# Designing a minibinder against YedF

The target is YedF, a bacterial sulfurtransferase-like protein of selenium metabolism.

Target sequence: MGEQPAPSCQAPAAGPRVVAMVASDRFGEGEEELGRILMRAFIKTLKDVDPRPGKVIFANAGVRLTTEGSDLIDDIRALESGGVEIISCGTCLDYYRLLDKLQVGVASNMYEIASTLVQADRIVRP

Starting binder, 66 residues: NEEERMIKAEMKPYVNKYLDQGLSPSEVLAELRRRLKAMGVKDFGEILRFAWHYINAAAEARRAAQ

Modelled complex:
């Protein structure tokens, strides 16, 4: 007796709103070189996980990843091309004088970023 | 410089127009960046910093009035 078949695959069931909050250019804390290696691996892997984050927010030192000089621009563009919304903290970009150097995604303010985070079903913070 | 000053002054009506149309601050900034590129403006970082502060102040004022 299977009373619990999943909703049909034809229903546009919204999955959880997963937001990745990338608040550093390094994954976790520890050796700087390893943290950068791990962050590169994390970003490259996001396209393959399920559920995939619908939004990735870059803040603090993380805005260095979405601006000129980052070796992750192509990887982040691939996420954006696949439908992931890429958001960078505008205050952070302003602090580093990088507002005109943003290469992928959009700049957003803290009101919009905080609103996104409080509405998220799941927040991933590497 | 004089070009920078003129652009900053001329942007304000566009910012207010876009916010009144319902664009978010991020959408307004993206549109201004696109226009600066289309105009061929070089080194528009300070213009964008000015615009960012103006956009957010104007957006905050609109939220406070509701």
């Amino acid at each position: 007796m299977g009373e619990q078949p999943a909703p049909s695959c034809q229903a546009p069931a919204a999955g959880p709103r997963v937001v990745a909050m990338v608040a550093s250019d390094r994954f976790g804390e520890g050796e700087e070189e390893l943290g950068r290696i791990l962050m590169r691996a994390f970003i490259k892997t996001l396209k393959d996980v399920d559920p995939r984050p619908g939004k990735v927010i870059f803040a603090n030192a993380g805005v260095r990843l979405t601006t000129e000089g980052s070796d992750l621009i192509d990887d982040i563009r691939a996420l954006e091309s696949g439908g992931v919304e890429i958001i960078s903290c505008g205050t952070c970009l302003d602090y580093y004088r990088l507002l005109d150097k943003l290469q992928v995604g959009v700049a957003s303010n803290m009101y919009e970023i905080a609103s996104t985070l409080v509405q998220a079903d799941r927040i991933v913070r590497p | 410089n004089e070009e920078e000053r003129m652009i900053k002054a001329e942007m304000k009506p566009y910012v207010n127009k876009y916010l009144d149309q319902g664009l978010s601050p991020s959408e307004v900034l993206a549109e201004l960046r696109r226009r600066l590129k289309a105009m061929g403006v070089k080194d528009f970082g300070e213009i964008l910093r000015f615009a960012w502060h103006y956009i957010n102040a104007a957006a905050e004022a609109r939220r406070a009035a509701q």

The site on the target combines helix residues such as G90, D94, Y111 and E112, a strand running through V106, A107 and S108, and loop residues including L99, D100, L102 and N109. The binder meets it mainly with its second and third helices.

All structures and outcomes here are model predictions, untested by experiment. Each round mutates the parent, meaning the best design so far. Mutated residues always belong to the binder.

## Round 1

E27->R, L29->H and H53->Y are made together. In helix 2, E27 has no steady target contact and L29 grazes the target's L99 and A107. H53, in helix 3, hydrogen-bonds to the target's D94. Which is predicted to bind more strongly, variant or parent?

Prediction: The variant appears stronger and becomes the parent. Y53 keeps a hydrogen bond to D94 and also packs against it, while R27 and H29 interact as little as their predecessors. Elsewhere, the binder's S26 gains a hydrogen bond to the target's E112, A30 packs on V106, and R33 on L102. Helix 2 may be seated better, but no single mutation can take the credit.

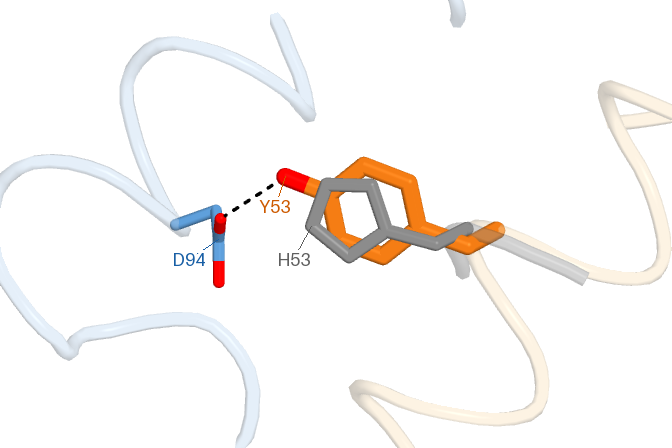
H53->Y beside the target's D94, with the old side chain gray, the new one orange and target residues blue, as in all the close-ups. Each close-up shows one of several predicted models, with close polar atoms joined by dashes; the text goes by what most predictions agree on, which may be fewer bonds.

## Round 2

G45->A, L48->A and N56->R all lie in helix 3. G45 brushes the target's D100, L48 packs against it, and N56 both packs on and hydrogen-bonds to the target's N109. Is this set neutral for predicted binding?

Prediction: No, it is detrimental, and the parent stays. A45 packs on D100 and A48 on L99 and D100, but R56 lies against N109 without a hydrogen bond. Losing that amide pairing may be the cost, as may the smaller side chain at 48.

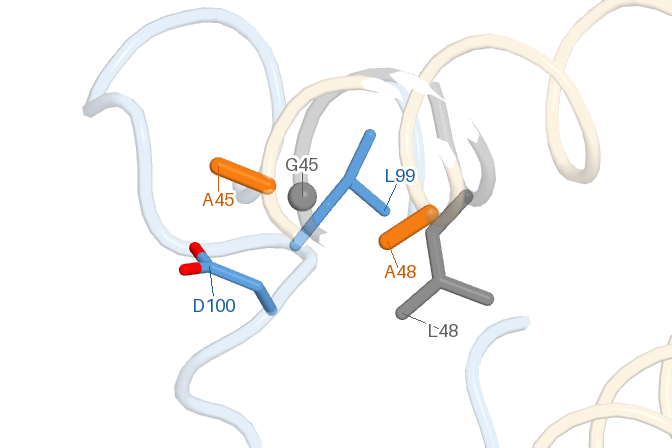
L48->A and G45->A near the target's L99 and D100.

## Round 3

This round combines H29->A, R49->V and Y53->R. H29 lightly touches the target's L99 and A107. R49 packs on the target's D94 and L99 and forms a salt bridge with D94, though it sits near the like-charged R97. Y53 packs on and hydrogen-bonds to D94. Which way does predicted affinity shift?

Prediction: Downward, so the parent is kept. R53 takes over the salt bridge, but V49 hardly reaches D94 or L99, and A29 has no steady contact. The binder's A30 and R33 also lose their packing on V106 and L102. Relocating the charge apparently cannot make up for the lost packing.

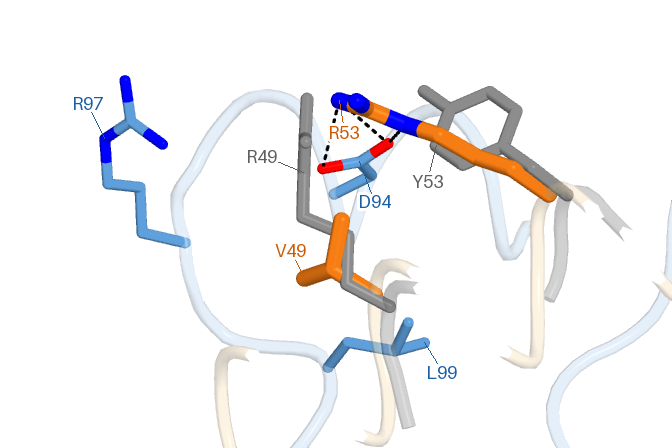
R49->V and Y53->R with the target's D94, R97 and L99.

## Round 4

The mutations are R27->V, I47->Y and Y53->D. Neither R27 nor I47, in helix 3, contacts the target steadily, whereas Y53 engages the target's D94. Do they make the modelled binder stickier?

Prediction: No, about equally sticky, and the parent stays. None of the new residues makes a steady contact. The contacts do not explain why giving up Y53's hold on D94 costs so little, but the result suggests that tyrosine is not essential there.

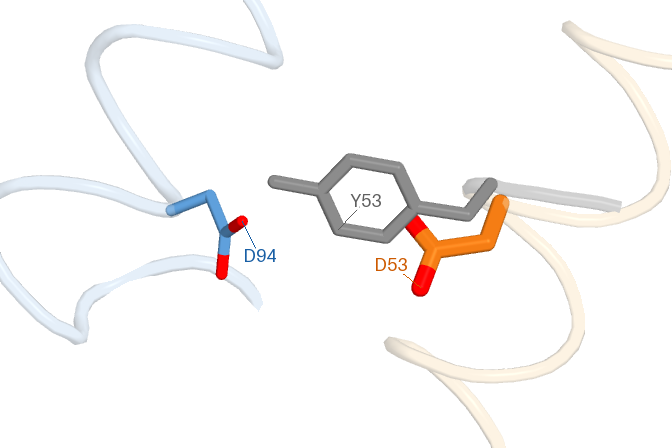
Y53->D beside the target's D94.

## Round 5

R63->W changes a residue near the end of helix 3 that packs on the target's Y111. Is it likely to strengthen binding?

Prediction: No, it probably weakens it and is dropped. W63 still packs on Y111, so the contacts offer no clear explanation. A flexible, positively charged arginine may suit the tyrosine ring better than a rigid indole does.

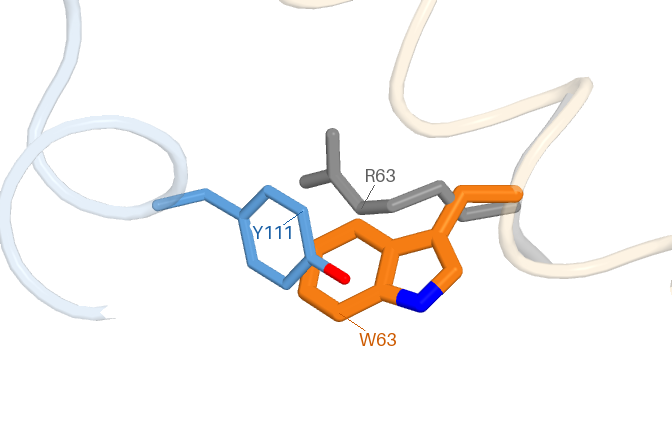
R63->W next to the target's Y111.

## Round 6

S26, in helix 2, packs on the target's V106 and S108 and hydrogen-bonds to its E112. True or false: relative to the parent, S26->N favors binding in the model.

Prediction: False; it strongly disfavors binding and is discarded. The model cannot place the variant on the target with confidence. Asparagine is also polar, but its larger amide probably does not fit where serine's hydroxyl sits between the strand and E112.

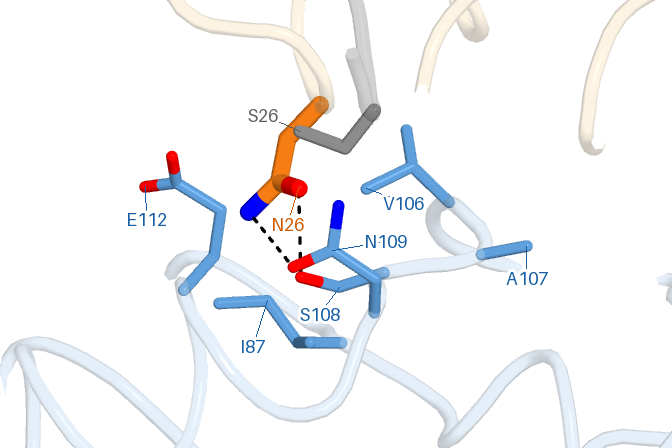
S26->N among the target's I87, V106, A107, S108, N109 and E112.

## Round 7

S24->G removes a side chain in the loop before helix 2 that only skims the target's E112. Which ranks higher for predicted binding, variant or parent?

Prediction: Neither; they look equivalent, and the parent is retained. G24 skims E112 too, so the serine hydroxyl seems to contribute little.

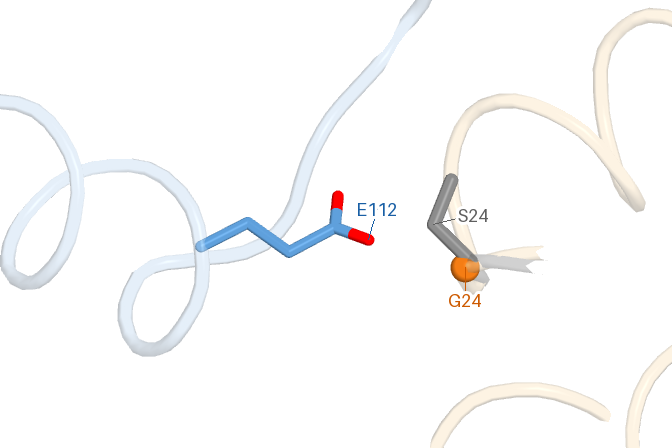
S24->G near the target's E112.

## Round 8

P25, at the start of helix 2, packs on the target's E112. Is P25->K neutral as far as predicted binding goes?

Prediction: No, it is highly detrimental and is not kept. No reliable binding arrangement emerges. Lysine could in principle pair with glutamate, but this spot may lie too close to the target for a long side chain.

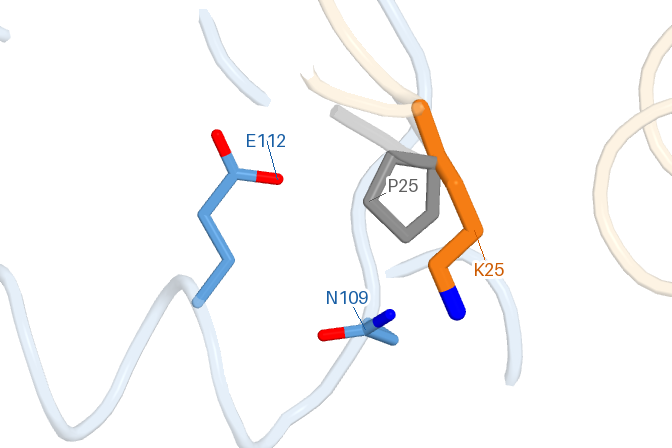
P25->K with the target's N109 and E112.

## Round 9

P25->H, A30->V and Y53->N come together. P25 rests on the target's E112, A30 on its V106, and Y53 packs on and hydrogen-bonds to its D94. In which direction is affinity expected to move?

Prediction: Sharply downward, leaving the parent in place. The variant's position on the target is uncertain. Crowding by histidine at 25 would agree with round 8, though valine at 30 also adds bulk and N53 cannot be excluded.

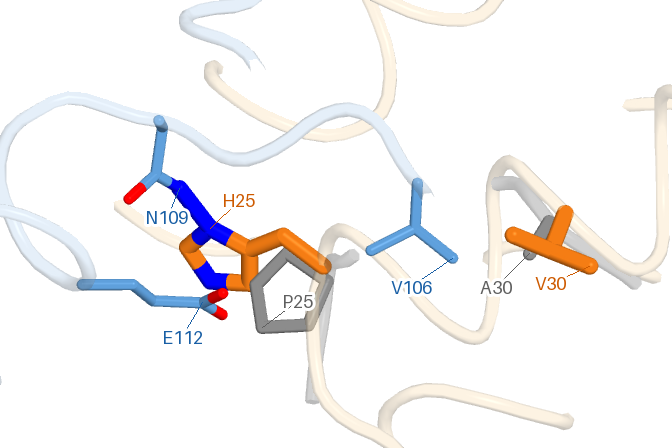
P25->H and A30->V with the target's V106, N109 and E112.

## Round 10

F44->L, N56->Y and R63->M are spread along helix 3. F44 packs on the target's D100, N56 packs on and hydrogen-bonds to its N109, and R63 lies against its Y111. Is the variant predicted to be stickier?

Prediction: No, less sticky, and it is set aside. L44 keeps the D100 contact, but Y56 only packs on N109, and M63 has no steady partner. The binder's P25 also loses its packing on E112. Any of these losses could contribute; the missing N109 hydrogen bond echoes round 2.

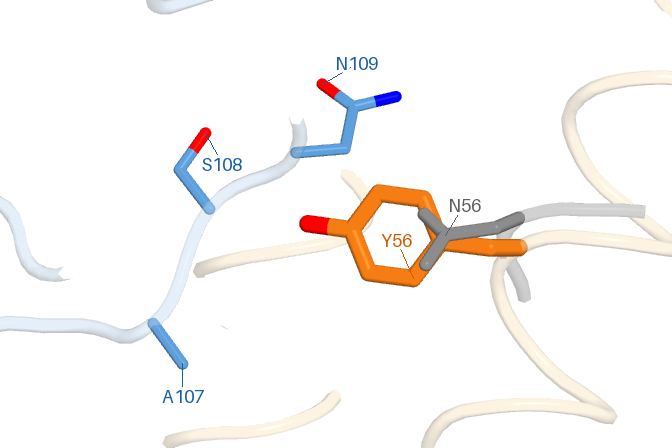
N56->Y beside the target's A107, S108 and N109.

## Round 11

This round makes S26->Y, L48->Y and N56->L. S26 contacts the target's V106, S108 and E112, L48 packs on its D100, and N56 pairs with its N109. Are these mutations likely to strengthen binding?

Prediction: No, they probably weaken it greatly, and the parent stands. No dependable complex is found. If asparagine is too large at 26, tyrosine should be as well. Y48 may add crowding, and L56 has no side-chain group for hydrogen bonding.

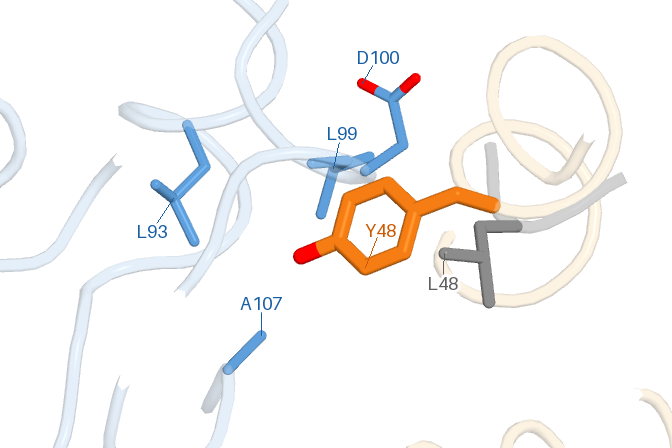
L48->Y with the target's L93, L99, D100 and A107, the variant overlaid on the parent's pose.

## Round 12

Next come S26->P, Y53->L and R63->E. S26 hydrogen-bonds to the target's E112 beside the strand, Y53 hydrogen-bonds to its D94, and R63 packs on its Y111. True or false: this set favors predicted binding.

Prediction: False; it disfavors binding by a wide margin and is dropped. The model settles on no trustworthy placement. Proline lacks both serine's hydroxyl and a backbone NH, making it a plausible cause, although L53 and the charge reversal at 63 may share the blame.

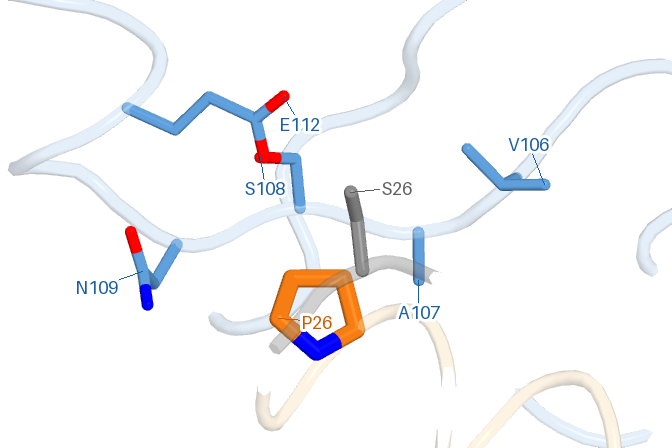
S26->P with the target's V106, A107, S108, N109 and E112.

## Round 13

P25->R, F44->Y and R63->H replace residues that pack on the target's E112, D100 and Y111, respectively. Which is expected to bind more strongly, variant or parent?

Prediction: The parent, by far, so it stays. The variant cannot be docked with confidence. Arginine, like lysine and histidine, may be too large for position 25, though the other two mutations are not tested separately.

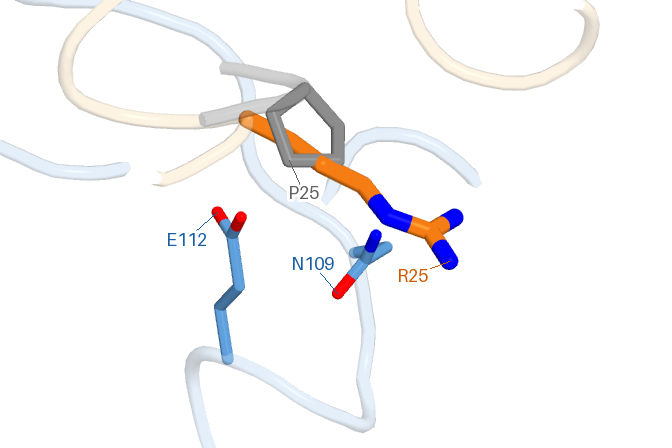
P25->R near the target's N109 and E112.

## Round 14

W52, midway along helix 3, packs on the target's G90, L99, A107, S108 and N109. Is W52->Y a neutral change for predicted binding?

Prediction: No, it is strongly beneficial, and the variant becomes the parent. Y52 packs on G90, T91 and N109 and hydrogen-bonds to both the backbone and side chain of T91. Tyrosine appears to keep enough aromatic packing while placing a hydroxyl where the target has polar partners. This single mutation suggests that matching those partners matters more than covering a broad surface.

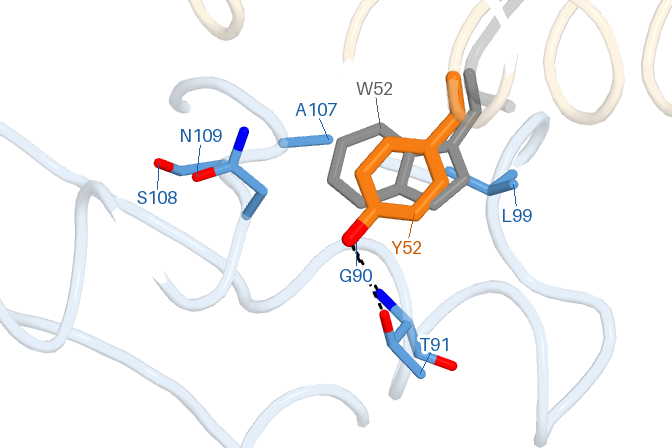
W52->Y among the target's G90, T91, L99, A107, S108 and N109.

## Round 15

L48, a helical turn from Y52, packs on the target's D100. Which way does L48->R shift predicted affinity?

Prediction: Steeply downward, and the parent is kept. R48 forms no salt bridge with D100 and packs on L102 instead, as the binder shifts on the target. The binder's S26 leaves V106 and S108 for I87, and A30 loses V106. New links from S24 to the target's E112 and from R27 to its E85 evidently do not compensate. A long, charged side chain probably cannot fit here in the original arrangement.

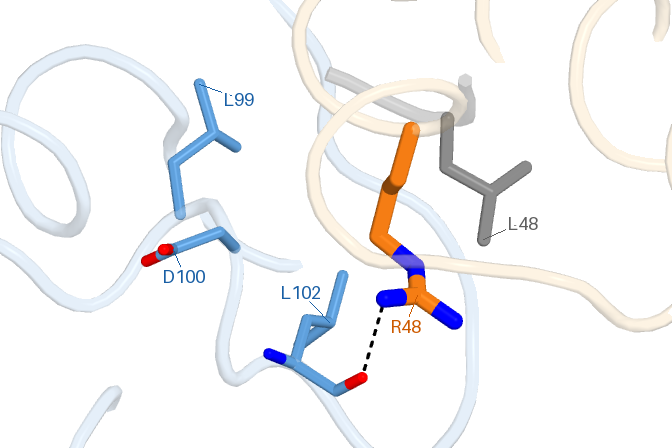
L48->R with the target's L99, D100 and L102, the parent overlaid on the variant's pose.

## Round 16

R27->F alters a helix 2 residue with no steady target contact. Does it make the binder stickier in the model?

Prediction: No, about equally sticky, so the parent stays. F27 finds no steady partner either. As with valine in round 4, this position seems to tolerate very different chemistry.

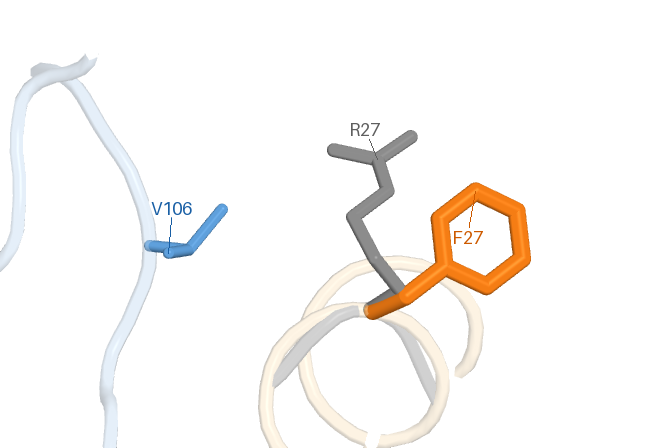
R27->F with the target's V106.

## Round 17

M6->R and P13->G change helix 1 residues with no steady target contact, while P25->A changes the residue packed on the target's E112. Is the set likely to strengthen binding?

Prediction: Yes, likely, and the variant is carried forward. R6 and G13 make no steady contact, but A25 hydrogen-bonds to E112 through its backbone. The binder's Y52 gains packing on L99 and loses it on N109, and S26 loses V106. Alanine stays small and supplies the backbone NH that proline lacks, which plausibly explains the gain, though the helix 1 mutations could act indirectly.

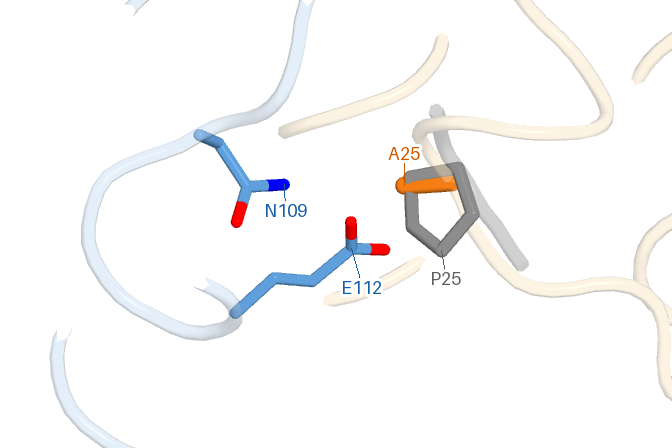
P25->A beside the target's N109 and E112.

## What this target wants from a binder

The best design is the round 17 variant, predicted to bind far better than the start. It carries M6->R, P13->G, P25->A, E27->R, L29->H, W52->Y and H53->Y.

Final sequence: NEEERRIKAEMKGYVNKYLDQGLSASRVHAELRRRLKAMGVKDFGEILRFAYYYINAAAEARRAAQ

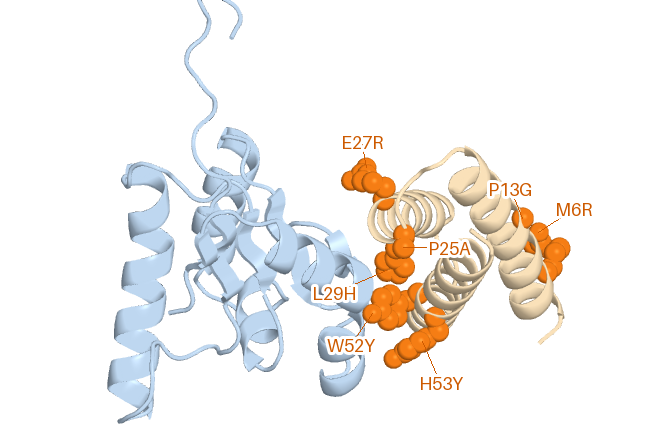
The whole final complex, with the target pale blue, the binder pale orange and side chains that differ from the start as orange spheres.

The predictions favor small residues at the start of the binder's helix 2. A25 and S26 offer backbone hydrogen bonds to the target's E112, and serine adds another through its side chain while packing on S108. Farther along, A30 rests on V106, and R33 packs on L102 and hydrogen-bonds to the backbone of L99.

On helix 3, the clearest preference is tyrosine at 52, hydrogen-bonding to the target's T91. Nonpolar F44 and L48 pack on D100, and arginine at 63 is favored over tryptophan against Y111. R49's salt bridge to D94 and N56's hydrogen bond to N109 look worth keeping, though both residues are only ever changed alongside others. Y53 also engages D94 but appears replaceable, and positions 24 and 27 are tolerant of the changes tried.

The predictions argue against large side chains at 25, replacing serine at 26, and arginine at 48. A nearby acidic residue on the target is not reason enough to add a positive charge: at this site, fit and well-placed hydrogen bonds appear to count for more.